Reading an antibody interface with a DUF1830 protein

A glutamate projects from a helix of the target, a DUF1830 domain-containing protein from Cyanobacteriota. Both chains of the starting antibody Fv meet there: VL offers it arginines, and VH lays a tyrosine against it. Every structure here is computed, and every statement about binding rests on a prediction for the interface rather than a measurement.

Target: MDLSPFDAGEPVDPFEIFLVDLAKAADLCLKPYRHALRFSGEAPTTIGECSDCALLIEARDCDGVRVEQCDLELEIYRSGDDLNLMLSRVRDEQAPMLWHGSHPVWMHPASGERCERPADGAPLEAFCRRIRASLISVDIY

Starting design: VH: EVTLKESGPALVKPTQTLTLTCTFSGFSLDDSDVVAGWIRQPPGKALEWLANIYYAYLKMYNPSLKNRLTISKDTSKNQVVLTMTNMDPVDTATYYCARLTSKSFDVWGQGTMVTVSS VL: DIQMTQSPSSLSASVGDRVTITCLASEDIDGNLAWYQQKPGKAPKLLIYAADSLDSGVPSRFSGSGSGTDYTLTISSLQPEDFATYYCQQRYKFPRTFGGGTKVEIK

Here is the predicted structure of the unmutated complex.
């Protein structure tokens, strides 16, 4: 029998489901790096508070050495009924940022103008899509 | 069968930093979805939650401990590690590590007693 | 923080007695409650999760009930191995918090 901590079919805290999904998604989508995820500012205390929070995603290589150029900031917020994710590079303020509502939109941070997806943007879209799906599936939206 | 065992110093002086390790047996932390936490219990008193680590990288801490705590995972040694800074005699307790699943903390280590005294 | 208040803090009972322990949460925890048994010198052992679900291998004389803020652990016929301290724990909100414990003693 192959059980993850949260696949038992029993009642499960939706916040813990989301935390596991968030941690797994970073390493799955953002290869070859490993990641440490921390809430910036006040950490949510319940799943409902995860619709308005921010996270720092710290990248490390296979030896555990920080790769600060690959660090990301993820903001999660609600606009009306819509759940939105904004993903940006911490160490490159000129790099395009991703806004992911019902579909992804890339834009320049300074101007807000839409731009084309960067060459390696597909993994970032997959990451946001997984996180957005996880929050929706725990019935907070 | 999964088992957990805590190890670390039995005696710590005030202001020192405590480092405790939790060694998992019966499966590998590498590529595993292990979620684990630390809980302490002062002699004759109730249990107090300290920290959880989710899938190696996401961490939650008891805010009452004011950034004194760090939890981490060392997959090469199959261990979860807790560090607690600026120890005080009120931190004297038995420290437990435990696995967290949908069934709450379902597997506990035997605990390790840490005494903080001058 | 969610305060968990257990009552009684201790009780004395005989083998075969029905024992009831209560746990009150300072706010609604929506059934996100676990019960643990702890014998002297030993680690806690999970009995019940999600308020009323028994962990594997826990004898059927243990049962949990309750909703909202009020939760109960019942031992229908106390056995010699059940003399221990019992703790509730909420997992609705961070930080996770435990009740103060209920010590169940023989006679």
């Amino acid at each position: 029998m192959d059980l993850s901590p949260f696949d038992a079919g029993e009642p499960v805290d939706p916040f813990e489901i989301f935390l596991v999904d968030l941690a797994k998604a970073a390493d799955l989508c953002l290869k070859p790096y490993r990641h440490a995820l921390r809430f910036s500012g006040e950490a949510p205390t319940t799943i409902g508070e995860c619709s308005d929070c921010a996270l720092l995603i710290e990248a490390r290589d296979c030896d555990g050495v920080r790769v600060e150029q690959c660090d990301l900031e993820l903001e999660i917020y609600r606009s009306g009924d819509d759940l939105n994710l904004m993903l940006s590079r911490v160490r490159d303020e000129q790099a395009p940022m991703l806004w992911h509502g019902s579909h992804p939109v890339w834009m320049h941070p300074a101007s807000g103008e839409r731009c084309e997806r960067p060459a390696d943007g597909a993994p970032l879209e997959a990451f946001c899509r997984r996180i957005r799906a996880s929050l929706i599936s725990v019935d907070i939206y | 069968e999964v088992t957990l065992k805590e190890s670390g110093p039995a005696l710590v002086k005030p202001t020192q930093t405590l480092t405790l390790t939790c060694t998992f047996s019966g499966f590998s932390l590498d590529d595993s979805d292990v979620v684990a936490g630390w809980i302490r219990q002062p002699p004759g008193k109730a249990l107090e939650w300290l920290a959880n680590i989710y899938y190696a990288y996401l961490k939650m801490y008891n805010p009452s401990l004011k950034n004194r705590l760090t939890i981490s995972k060392d997959t090469s040694k199959n261990q979860v590690v807790l560090t607690m800074t600026n120890m005080d005699p009120v931190d004297t307790a038995t420290y437990y590590c435990a696995r967290l699943t949908s069934k709450s903390f379902d597997v506990w280590g035997q605990g390790t007693m840490v005494t903080v005294s001058s | 923080d969610i305060q968990m208040t257990q009552s009684p803090s201790s009780l004395s009972a005989s083998v075969g007695d029905r024992v009831t322990i209560t746990c009150l949460a300072s706010e609604d925890i929506d059934g996100n409650l676990a019960w643990y048994q702890q014998k002297p010198g030993k680690a806690p052992k999970l009995l019940i999760y999600a308020a009323d679900s028994l962990d594997s291998g826990v004898p059927s004389r243990f049962s949990g009930s309750g909703s909202g803020t009020d939760y109960t652990l019942t031992i229908s016929s106390l056995q010699p191995e059940d003399f221990a301290t019992y703790y509730c724990q909420q997992r609705y909100k961070f930080p996770r918090t435990f009740g103060g414990g209920t010590k169940v003693e023989i006679k």

Numbering runs sequentially along each chain. Antibody residues are marked VH or VL, while unmarked ones, like that glutamate, Glu16, are the target's. Each step modifies the working design, the best so far, and is compared with it.

What does VH Tyr57Thr + VL Ser53Arg do to the starting design?

Result: Predicted affinity rises, and both changes enter the working design. In CDR-H2, the threonine gives up the tyrosine's contacts with Asp27, Arg34 and Ala36, but keeps His35 and the backbone hydrogen bond to Leu37, and bonds to the backbone of Ala23. In CDR-L2, the long arginine reaches Pro11, where serine had no stable partner. Either change could account for the gain.

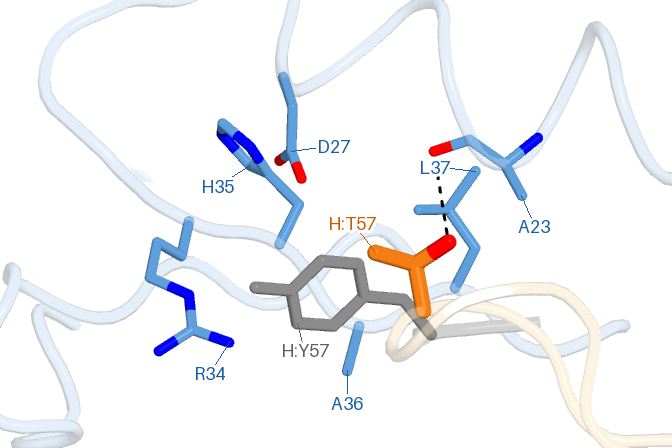
VH Tyr57Thr, with the old side chain gray, the new one orange, and target Ala23, Asp27 and Arg34 through Leu37 blue. Here and below, any dashes link polar atoms that lie close in one sampled model; only those that persist from model to model count as bonds in the text.

How does VH Tyr54Leu fare in CDR-H2?

Result: A large predicted loss, so the tyrosine stays. Its ring lies against Glu16 and Leu19, and it hydrogen-bonds to Glu16, which a leucine side chain cannot do. The variant cannot be placed reliably on the target, so that explanation is only an inference.

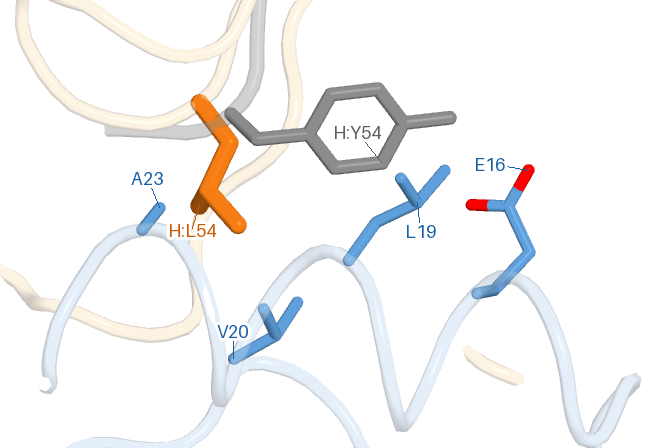
VH Tyr54Leu laid onto the earlier design's pose, beside Glu16, Leu19, Val20 and Ala23.

What follows from VL Asn32Leu in CDR-L1?

Result: Predicted affinity rises sharply, and the change is kept. Asparagine only grazes Asp13, whereas leucine settles against Pro11, Val12 and Asp13. A nonpolar side chain plausibly suits the proline and valine of this loop. VL Arg91 also regains a salt bridge to Glu16 that disappeared in the first step.

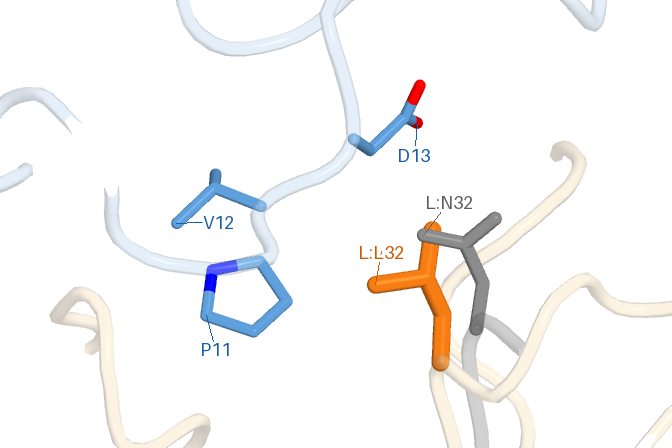
VL Asn32Leu beside Pro11, Val12 and Asp13.

What happens with VH Ala56Tyr + VH Leu100Trp?

Result: Predicted affinity falls, and neither is kept. The tyrosine merely brushes Arg34. In CDR-H3, tryptophan retains leucine's contact with Phe6 and adds a hydrogen bond to Glu16, but VL Arg91 loses its salt bridge to that glutamate and VL Phe94 its contact. The bulky ring may be displacing useful partners.

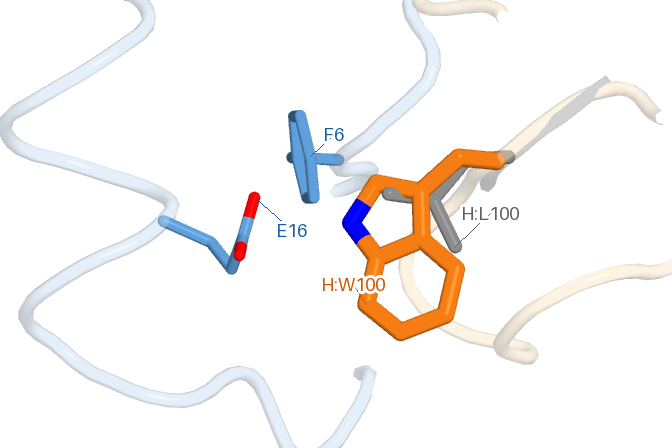
VH Leu100Trp with Phe6 and Glu16.

Where does VH Asp31Ile + VL Tyr92Phe lead?

Result: Predicted affinity holds about level, and the working design stands. Both positions are peripheral. The isoleucine drops the aspartate's faint contact with Leu3, and phenylalanine skims Asp13, Thr45 and Thr46 just as tyrosine does, suggesting that the hydroxyl contributes little.

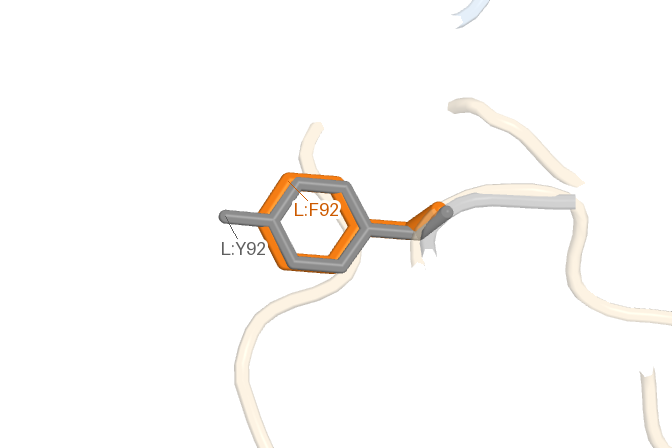
VL Tyr92Phe, with no target residue near enough to draw.

How does VL Leu32His compare?

Result: A predicted loss, so leucine remains. Histidine still meets Val12 and Asp13 but misses Pro11. With both asparagine and histidine ranking below leucine, this position appears to prefer an aliphatic side chain to a polar one.

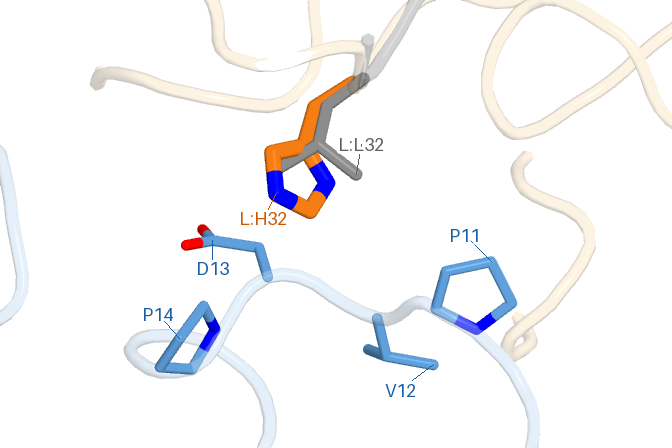
VL Leu32His alongside Pro11, Val12, Asp13 and Pro14.

What does VH Tyr54Leu do in the present working design?

Result: Predicted affinity falls, and the change is set aside. This time the contacts can be read: leucine keeps Leu19 but loses both the packing and the hydrogen bond with Glu16. Tyrosine probably fits because it serves a nonpolar neighbor and a charged one together.

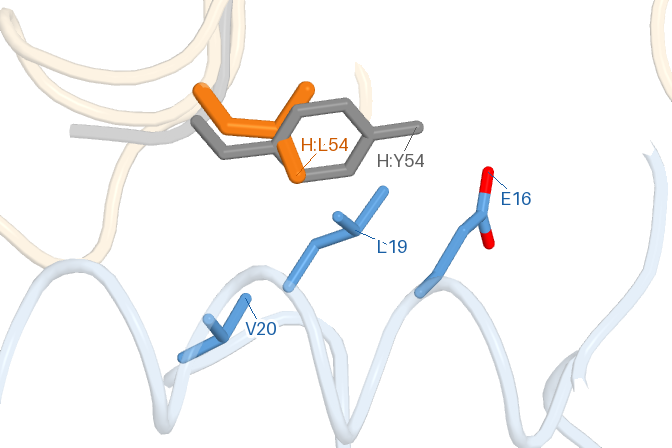
VH Tyr54Leu near Glu16, Leu19 and Val20.

What comes of VH Thr57Glu + VL Lys93Arg + VL Arg96Tyr?

Result: The combination brings a predicted loss and is dropped. The glutamate rests on Ala36, leaving threonine's partners His35 and Leu37. In CDR-L3, VL Arg93 stays by Thr45 and Thr46 and adds a salt bridge to Glu49. VL Tyr96 hydrogen-bonds to Glu16 but forfeits arginine's salt bridges to Asp13 and Glu16. Removing a positive charge beside these acids is a likely cost, though it is not tested alone.

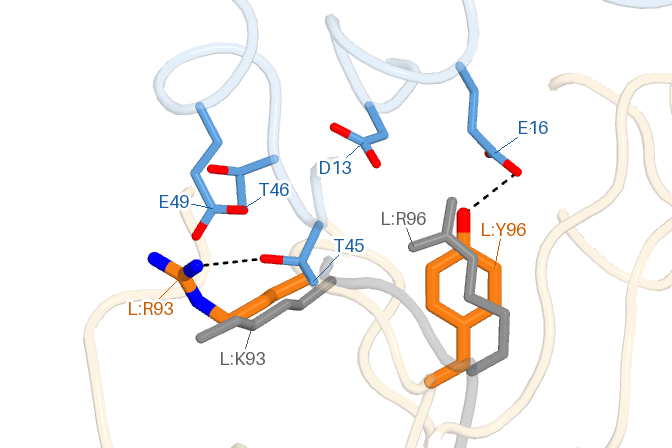
VL Lys93Arg + VL Arg96Tyr with Asp13, Glu16, Thr45, Thr46 and Glu49.

What is the effect of VH Asp33Ser in CDR-H1?

Result: Predicted affinity is essentially unchanged, and aspartate stays. Serine surrenders the salt bridge to Lys24 and touches Leu3 instead. Either that charge pair is worth little, as is common near solvent, or the new contact offsets it.

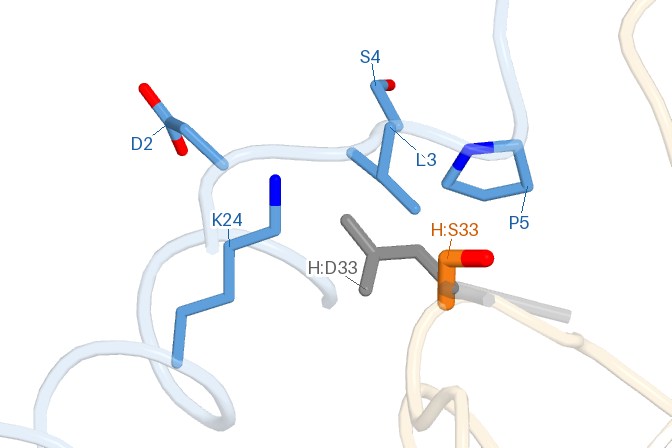
VH Asp33Ser with Asp2 through Pro5 and Lys24.

How does the design respond to VH Thr57Glu + VH Ser102Gln + VL Arg53Gly?

Result: A large predicted gain carries all three into the working design. In CDR-H3, glutamine leaves serine's partners Pro5, Asp7 and Glu10 to lie against Ile17 on the helix. The glutamate again trades His35 and Leu37 for Ala36, and glycine gives up arginine's contact with Pro11 and salt bridge to Glu10.

Elsewhere, VH Asp30 pairs with Arg34, VH Ser32 meets Lys24, and VH Tyr55 hydrogen-bonds to Asp27. Contact thus shifts from the target's N-terminal stretch toward its helix and strand. That may explain the gain, but no single change can claim it.

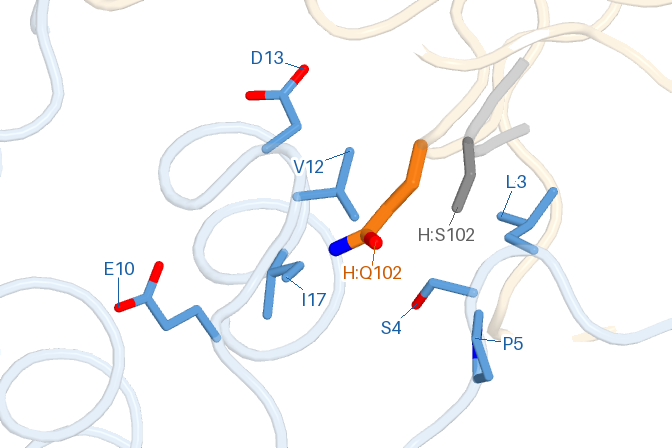
VH Ser102Gln among target residues including Pro5, Glu10, Val12 and Ile17.

What about VH Phe27Trp + VH Val34Ile + VL Arg91Phe?

Result: Predicted affinity falls steeply, and none is retained. Neither VH position holds the target before or after, yet the links just made to Arg34, Lys24 and Asp27 vanish, perhaps through a reshaped CDR-H1. VL Phe91 still touches Asp13 but cannot replace the salt bridge that arginine now makes there.

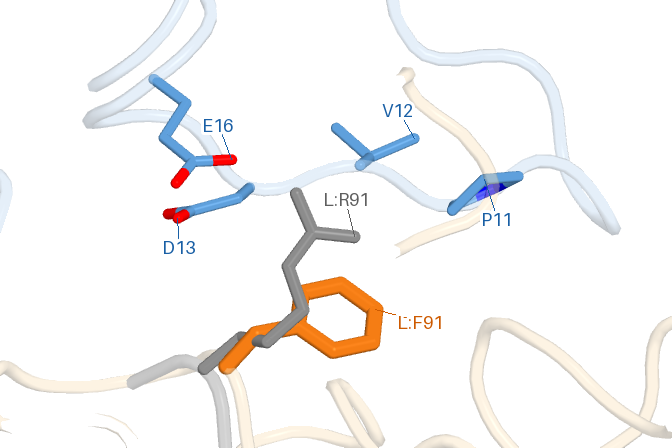
VL Arg91Phe with Pro11, Val12, Asp13 and Glu16.

How does VH Asp31Trp + VH Glu57Tyr + VH Gln102Val turn out?

Result: The predicted loss is large, leaving the working design as it is. Tryptophan finds no lasting partner, and tyrosine sits on Ala36 as glutamate does. Valine abandons Ile17 for Pro5, Phe6 and Glu10, and the same links to Arg34, Lys24 and Asp27 go. This looks like a reversal of the shift toward the helix.

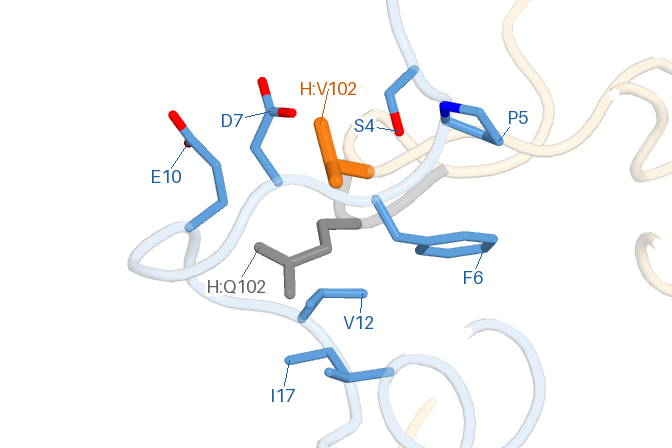
VH Gln102Val among target residues including Pro5, Phe6, Glu10 and Ile17.

What does VL Ala50Val bring to CDR-L2?

Result: A predicted loss, so alanine is retained. Valine presses on Val12, which alanine hardly reaches, but VH Gln102 loses Ile17. Extra bulk here may disturb a more useful contact on the other chain.

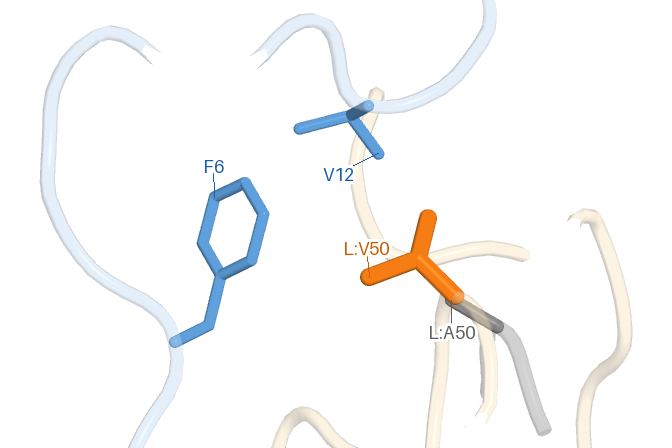
VL Ala50Val near Phe6 and Val12.

What happens with VH Tyr54Val + VH Gln102His?

Result: Predicted affinity falls a long way, and both are discarded. Valine keeps Leu19 but loses Glu16, while histidine leaves Ile17 and only skims Glu10. The antibody shifts on the target, and VH Asp30 parts from Arg34. The loss agrees with the earlier removals of this tyrosine, though histidine may share the responsibility.

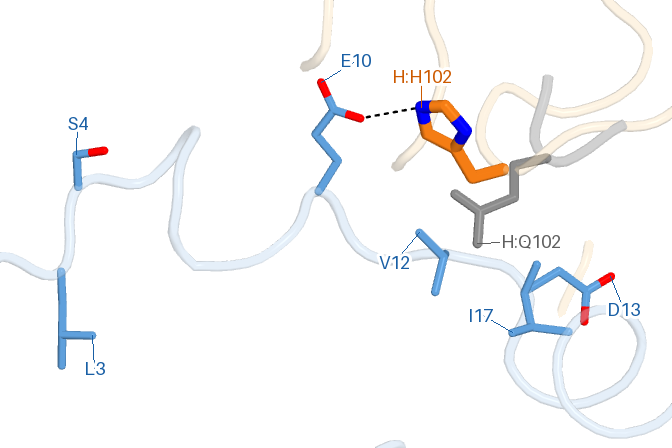
VH Gln102His among target residues including Glu10, Val12, Asp13 and Ile17.

Where does VH Val34Arg + VH Leu58Asp + VH Arg99Tyr leave the design?

Result: A large predicted loss, with nothing carried forward. No dependable pose emerges, so the new contacts are unknown. Of the original residues, only VH Leu58 holds the target, against Ala23, Leu37 and Phe39. A charged aspartate should suit that nonpolar patch poorly, and the other changes may upset the antibody's loops.

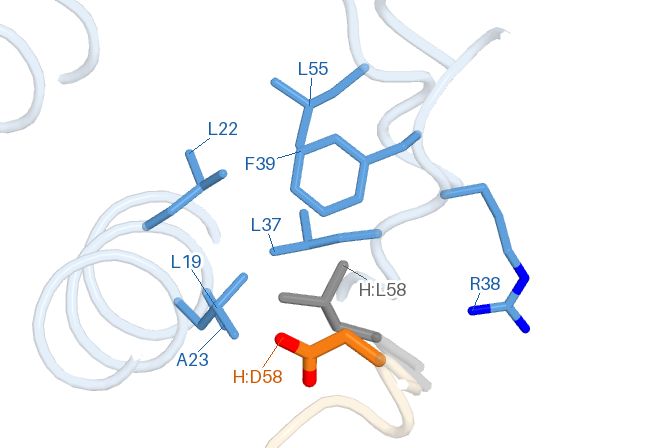
VH Leu58Asp with target residues including Leu19, Ala23, Leu37 and Phe39.

The best design of the series carries VH Tyr57Glu + VH Ser102Gln + VL Asn32Leu + VL Ser53Gly, a large predicted gain over the start.

Final design: VH: EVTLKESGPALVKPTQTLTLTCTFSGFSLDDSDVVAGWIRQPPGKALEWLANIYYAELKMYNPSLKNRLTISKDTSKNQVVLTMTNMDPVDTATYYCARLTQKSFDVWGQGTMVTVSS VL: DIQMTQSPSSLSASVGDRVTITCLASEDIDGLLAWYQQKPGKAPKLLIYAADGLDSGVPSRFSGSGSGTDYTLTISSLQPEDFATYYCQQRYKFPRTFGGGTKVEIK

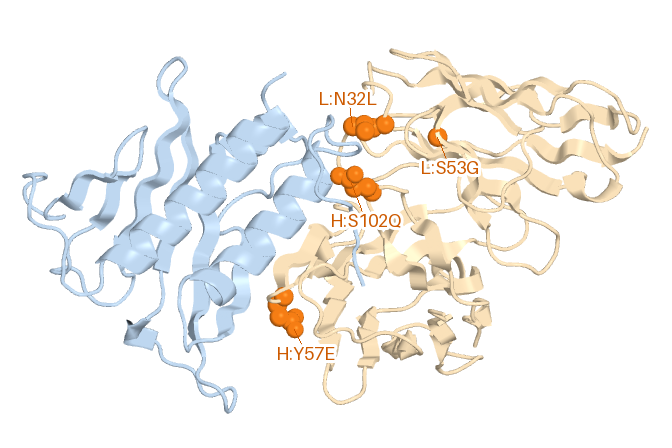
The whole final complex, with the target pale blue, the binder pale orange, and side chains that differ from the start as orange spheres.

For this target, the predictions favor a binder centered on the helix. They favor tyrosine at VH 54 to span Glu16 and Leu19, and leucine at VL 32 against the proline-containing stretch, where it ends up on Pro14. With less certainty, since the evidence comes from combined changes, they favor arginines at VL 91 and VL 96 for Asp13 and Glu16, glutamine at VH 102 for Ile17, and a nonpolar VH 58 for Leu37 and Phe39. The aromatic VH Tyr55 and VL Phe94 also cover the helix, though neither is varied.

The things to avoid are an aliphatic VH 54, a polar VL 32, added bulk at VL 50 and possibly VH 100, and probably any change that strips positive charge from beside the target's Asp13 and Glu16.